# Designing a minibinder against a DUF3168 domain-containing protein

The surface we want to cover is made of a helix, a neighbouring strand and two stretches of loop, with aliphatic and aromatic side chains set among polar and charged ones. It belongs to our target, a DUF3168 domain-containing protein from Halomonadaceae.

Here is the target sequence, which may be a single domain of that protein: MLNLLNTVKGHLDQGGLFDGWSVVFYRWYDDDTAADAPPTVLIRPDGGGTSDQYGQRPDVVIAAMGAVNDPVTPGDLMQAVKLYLLEHFSAPQIVNFEILGDVAGPMMSANGRPVYQLNVRCWTENL

And here is the minibinder we start from: SRELSEAVLRAVEKRGEVKFPGGIVLKYNPEKLVPSDIDYIPLEDEDGNIYYIEAEELAEVLRQQ

Every structure and every verdict on binding here comes from computation, with nothing measured at the bench. Each design makes substitutions in the best binder so far, which I call the incumbent. At the outset, the model cannot reliably place the binder on the target.

## 1. G22L/I53F

We begin with G22L/I53F, and predicted binding is weaker. The substitutions add hydrophobic bulk to a loop and to the binder's fourth strand, but neither version docks convincingly, so there are no contacts to explain the loss.

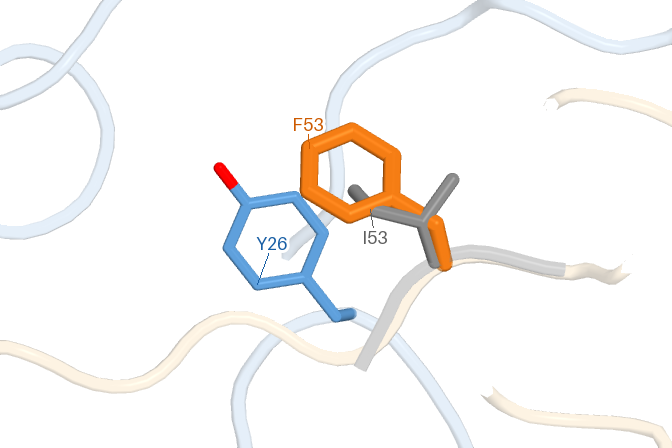
I53F near target Y26, with the old binder overlaid on the new pose; the old side chain is gray, the new one orange and target residues blue. Throughout, dashed lines are the polar contacts of just the one model drawn; the discussion ignores those that don't recur across predictions.

## 2. Y40K/I53L

Y40K/I53L also weakens predicted binding. A ring on the binder's third strand becomes a flexible cation, and a fourth-strand side chain changes its branching. The binder's position stays uncertain.

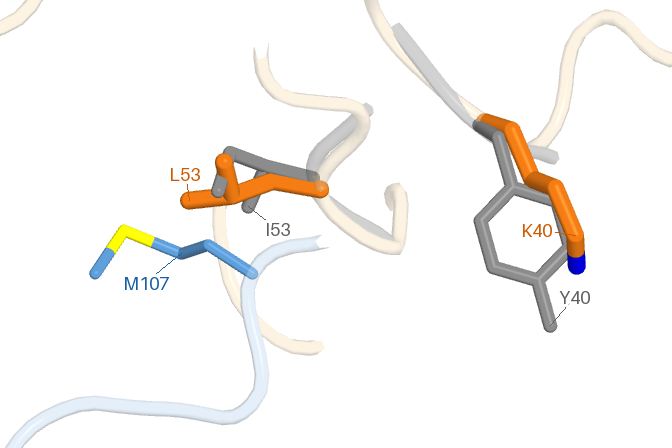
I53L and Y40K with target M107, the old binder overlaid on the new pose.

## 3. L26F/N49V/Y52F

With L26F/N49V/Y52F, binding is predicted to be weaker. The binder's second strand gains a ring and its fourth loses polar groups, without any dependable interface emerging.

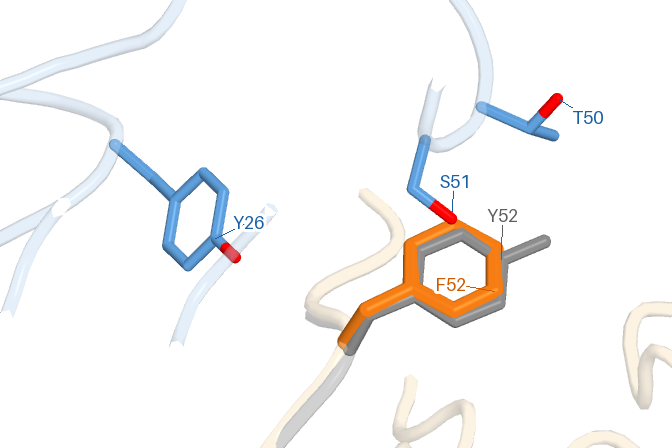
Y52F with target Y26, T50 and S51, the old binder overlaid on the new pose.

## 4. L26M/D37F/Y40E

Next comes L26M/D37F/Y40E, which gives weaker predicted binding. Methionine enters the binder's second strand, a loop trades an acid for a ring, and the third strand does the reverse. Without a trustworthy pose, the cause stays open.

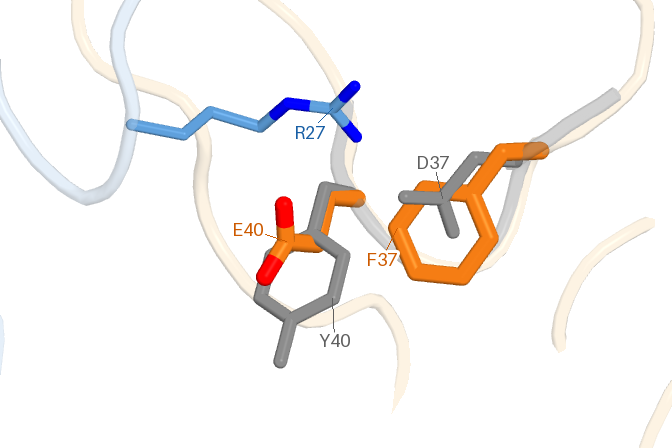
D37F and Y40E with target R27, the old binder overlaid on the new pose.

## 5. I50F/Y52L

I50F/Y52L comes out weaker in predicted binding. In effect, an aromatic ring moves along the binder's fourth strand, and the docking remains unresolved.

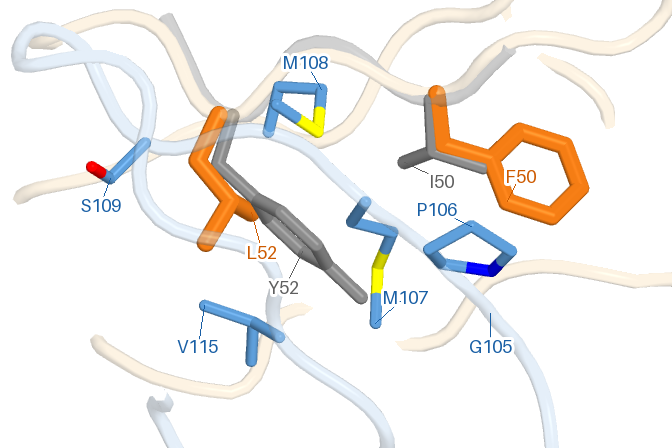
Y52L and I50F with target G105 to S109 and V115, the old binder overlaid on the new pose.

## 6. P21V/N49Q/I50P

For P21V/N49Q/I50P, the prediction is again weaker binding. The binder loses a loop proline, while its fourth strand gains a proline and a longer amide. Proline lacks the backbone NH used in strand pairing, a plausible cost, though we have no reliable contacts to check.

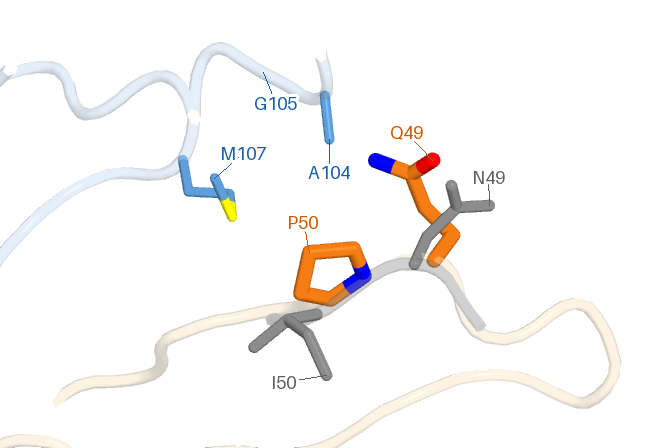
I50P and N49Q with target A104, G105 and M107, the old binder overlaid on the new pose.

## 7. V34E/Y51F/E57D

V34E/Y51F/E57D leaves predicted binding about the same. The binder gains a loop charge, loses a fourth-strand hydroxyl and shortens an acid in its second helix. Placement is still doubtful, and the starting sequence remains the incumbent.

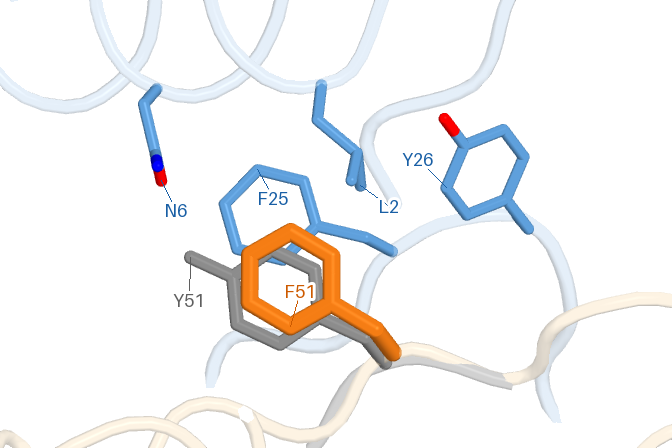
Y51F with target L2, N6, F25 and Y26.

## 8. I24M/Y51N

Under I24M/Y51N, predicted binding weakens. The binder's second strand takes a more flexible side chain, and its fourth swaps a ring for a small amide. The pose is too uncertain to explain the result.

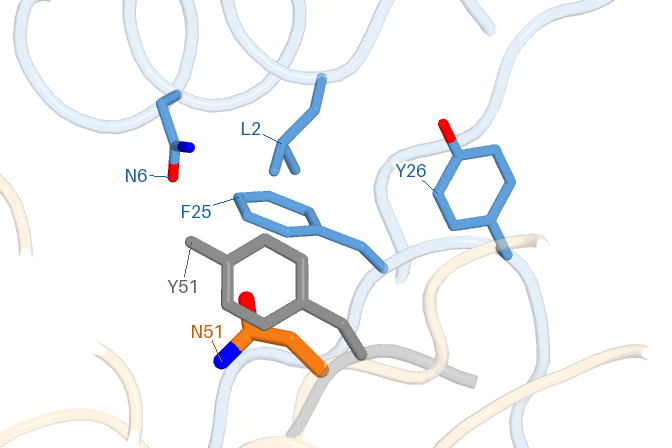
Y51N with target L2, N6, F25 and Y26.

## 9. Y40W/N49S

Y40W/N49S makes predicted binding much stronger, and we now have a well-defined pose. On the binder's third strand, W40 rests against target R27; a broad indole is a good partner for arginine. On the fourth, the small S49 fits against target V23 and F25, perhaps letting the binder and target strands approach closely enough to pair. We cannot divide the credit, and both substitutions go forward in the new incumbent.

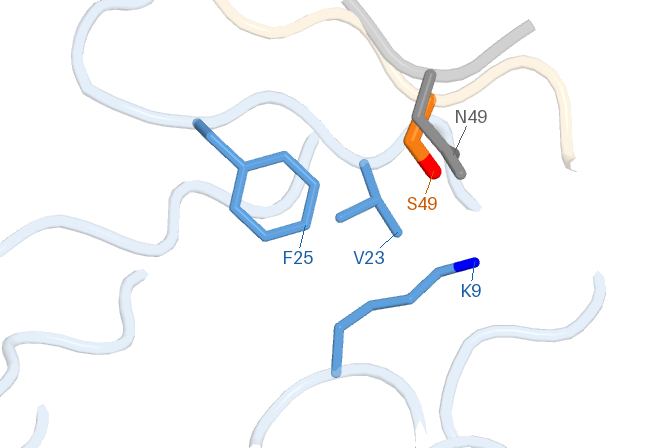
N49S with target K9, V23 and F25.

## 10. D37Y/Y52V

With D37Y/Y52V, predicted binding is far weaker. In the incumbent, loop residue D37 forms a salt bridge with target R27 and a hydrogen bond to target Y29. Binder Y52 lies against those same residues while its backbone pairs with target F25. Removing the charge and shrinking the ring probably undoes this cluster, and the binder no longer has a clear placement.

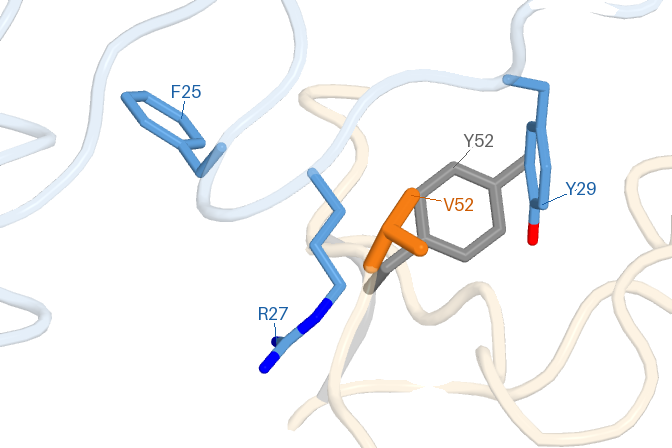
Y52V with target F25, R27 and Y29.

## 11. D47Q/Y51R/I53H

D47Q/Y51R/I53H sharply weakens predicted binding. The incumbent's loop residue D47 makes a salt bridge with target K9, although it also sits near the like-charged target D13. Binder Y51 nestles against target L2, F25 and Y26 and hydrogen-bonds to target N6, while binder I53 leans on target Y26. The new design loses the defined pose, plausibly because it gives up the salt bridge and presents polar groups to a hydrophobic patch.

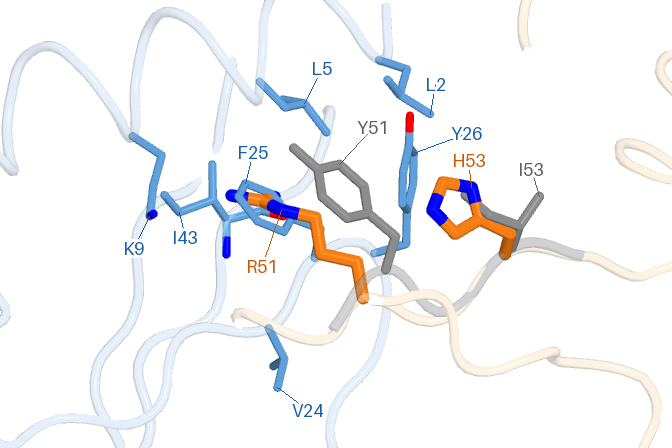
Y51R and I53H overlaid on the earlier pose, with target residues including L2, K9, F25 and Y26.

## 12. G22K/L26E/I50L

The prediction for G22K/L26E/I50L is much weaker binding, with no settled pose. Beforehand, binder G22 only grazes target N3, and binder L26 just brushes target L2. Binder I50 makes backbone hydrogen bonds with target V23 and F25, which leucine could also make. These contacts explain little; the cost may lie in the binder's own loop and sheet.

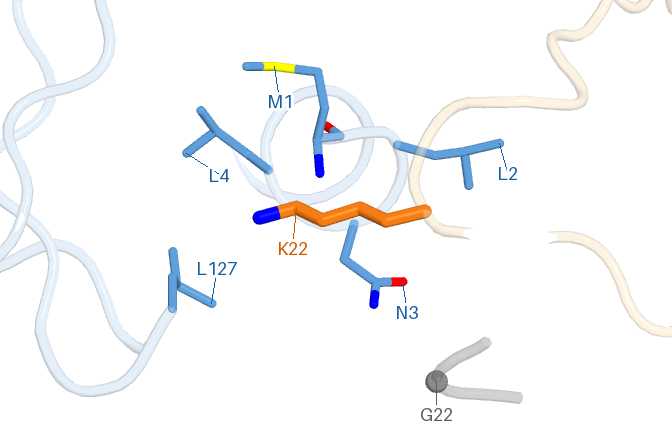
G22K overlaid on the earlier pose, with target M1 to L4 and L127.

## 13. I24M/E57Y

I24M/E57Y strengthens predicted binding. Binder M24 touches target L2, N3 and N6, just as isoleucine does. In the binder's second helix, E57 has no lasting contact, whereas Y57 lies against target T50 and D52. Binder E54 also gains packing and hydrogen bonds with target T50.

The new contacts suggest that tyrosine extends the interface while removing an acid from the vicinity of target D52, but neither substitution is tested alone. Both join the incumbent.

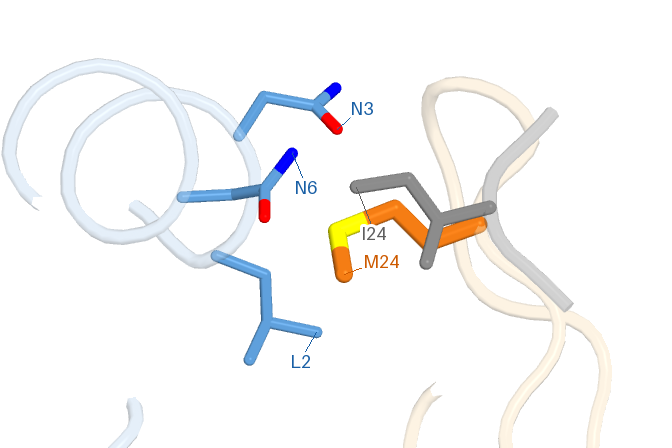
I24M with target L2, N3 and N6.

## 14. D37S/I50T/Y57D

After D37S/I50T/Y57D, predicted binding is far weaker. Binder S37 keeps the hydrogen bond and packing with target Y29 but loses the salt bridge to target R27. Binder T50 preserves the backbone pairing. Binder D57 lets go of target T50 and D52, possibly through charge repulsion, and binder E54 loses its hold on target T50. Strand pairing apparently cannot make up for those losses.

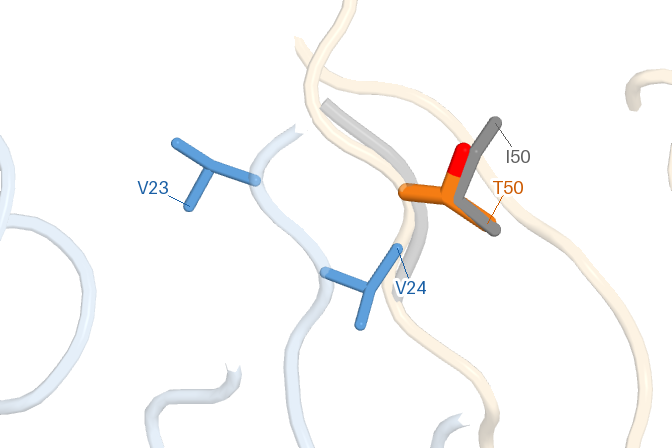
I50T with target V23 and V24.

## 15. V34T/I53Q/Y57R

V34T/I53Q/Y57R yields much weaker predicted binding. In the incumbent, loop residue V34 touches target Y29, binder I53 meets target Y26 and T50, and binder Y57 covers target T50 and D52. Each replacement is more polar, and the pose becomes unreliable, which suggests that this packing matters. Offering target D52 an opposite charge does not rescue the combination.

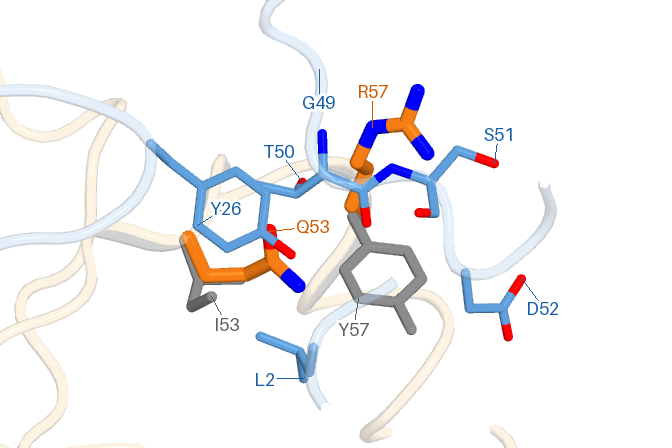
Y57R and I53Q overlaid on the earlier pose, with target L2, Y26 and G49 to D52.

## 16. D47E/Y51I

Now take D47E/Y51I: binding is predicted to be far weaker. Binder E47 still bridges to target K9 near target D13, and binder I51 still touches target L2, F25 and Y26. The partners are unchanged, so they do not explain the drop. Isoleucine may fill the patch less well than a ring, or the longer acid may fit poorly.

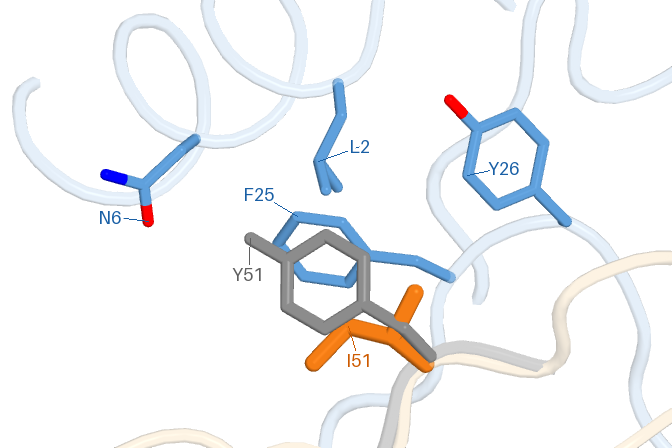
Y51I with target L2, N6, F25 and Y26.

## 17. Y52K/E54I/Y57L

Y52K/E54I/Y57L greatly weakens predicted binding and leaves the docking uncertain. Lysine replaces the binder ring that lies against target R27 and Y29, likely setting positive charges side by side. Isoleucine cannot reproduce the side-chain hydrogen bonds from binder E54 to target T50, and leucine offers target T50 and D52 no flat face. Any of these could contribute.

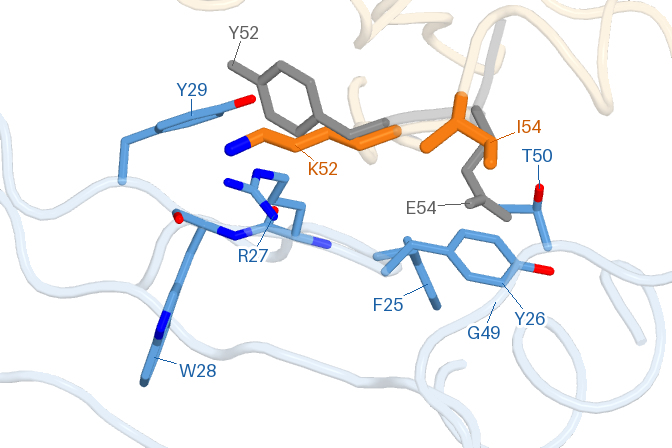
Y52K and E54I overlaid on the earlier pose, with target F25 to Y29, G49 and T50.

## 18. S36E/L43F/Y51W

With S36E/L43F/Y51W, predicted binding is much stronger, and this design becomes the incumbent. Binder W51 keeps tyrosine's contacts with target L2, F25 and Y26 and also presses against target L5 and N6. Elsewhere, binder P21 meets target D52 and the backbone of binder G22 hydrogen-bonds to target N3, although binder E54 loses its packing against target T50.

Binder positions 36, in a loop, and 43, in the third strand, have no persistent target contact before or after. Better filling by the larger indole is therefore the likeliest explanation, though the other substitutions may act indirectly.

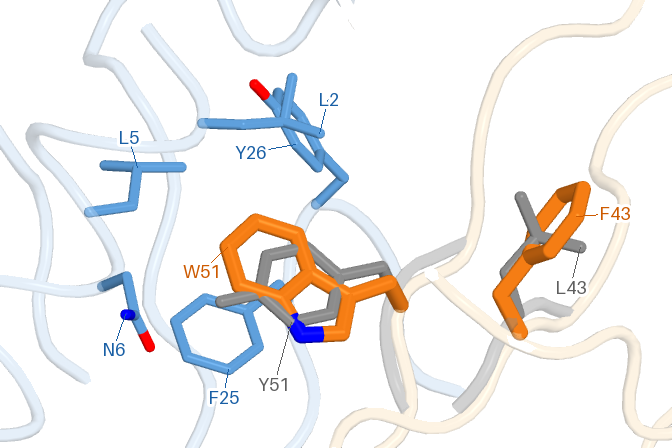
Y51W and L43F with target L2, L5, N6, F25 and Y26.

## What this target wants from a binder

Design 18 is the best overall, with a confidently modelled interface and far stronger predicted binding than the start. It carries I24M/S36E/Y40W/L43F/N49S/Y51W/E57Y.

Its sequence is: SRELSEAVLRAVEKRGEVKFPGGMVLKYNPEKLVPEDIDWIPFEDEDGSIWYIEAEYLAEVLRQQ

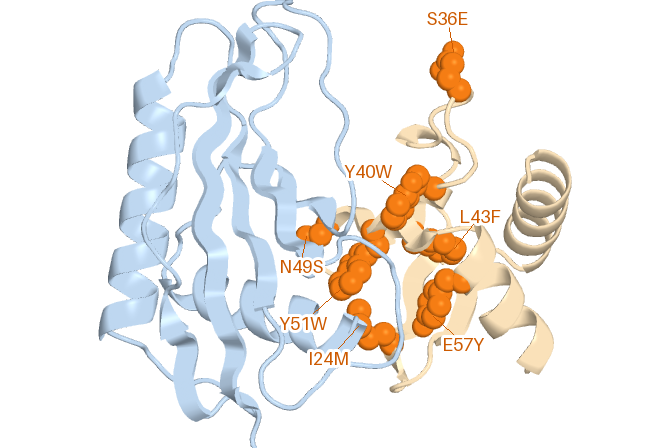
The whole final complex, with the target pale blue, the binder pale orange and side chains that differ from the start as orange spheres.

The predictions favor a binder whose fourth strand pairs with target V23 and F25 through the backbone of binder I50 and Y52. Beside that pairing, they favor a small serine at binder position 49, a large aromatic at 51 between the target's helix and strand, and hydrophobic side chains at 24 and 53.

Around target R27 and Y29, the preferred binder offers rings at 40 and 52, an acid at 37 and valine at 34. Toward the edges, binder D47 complements target K9, binder E54 hydrogen-bonds to target T50, and binder Y57 covers target T50 to D52.

The predictions disfavor designs that remove those rings, neutralize those acids, or put polar and charged groups where hydrophobic side chains pack. Because the substitutions always come in groups, each preference for a single position remains an inference.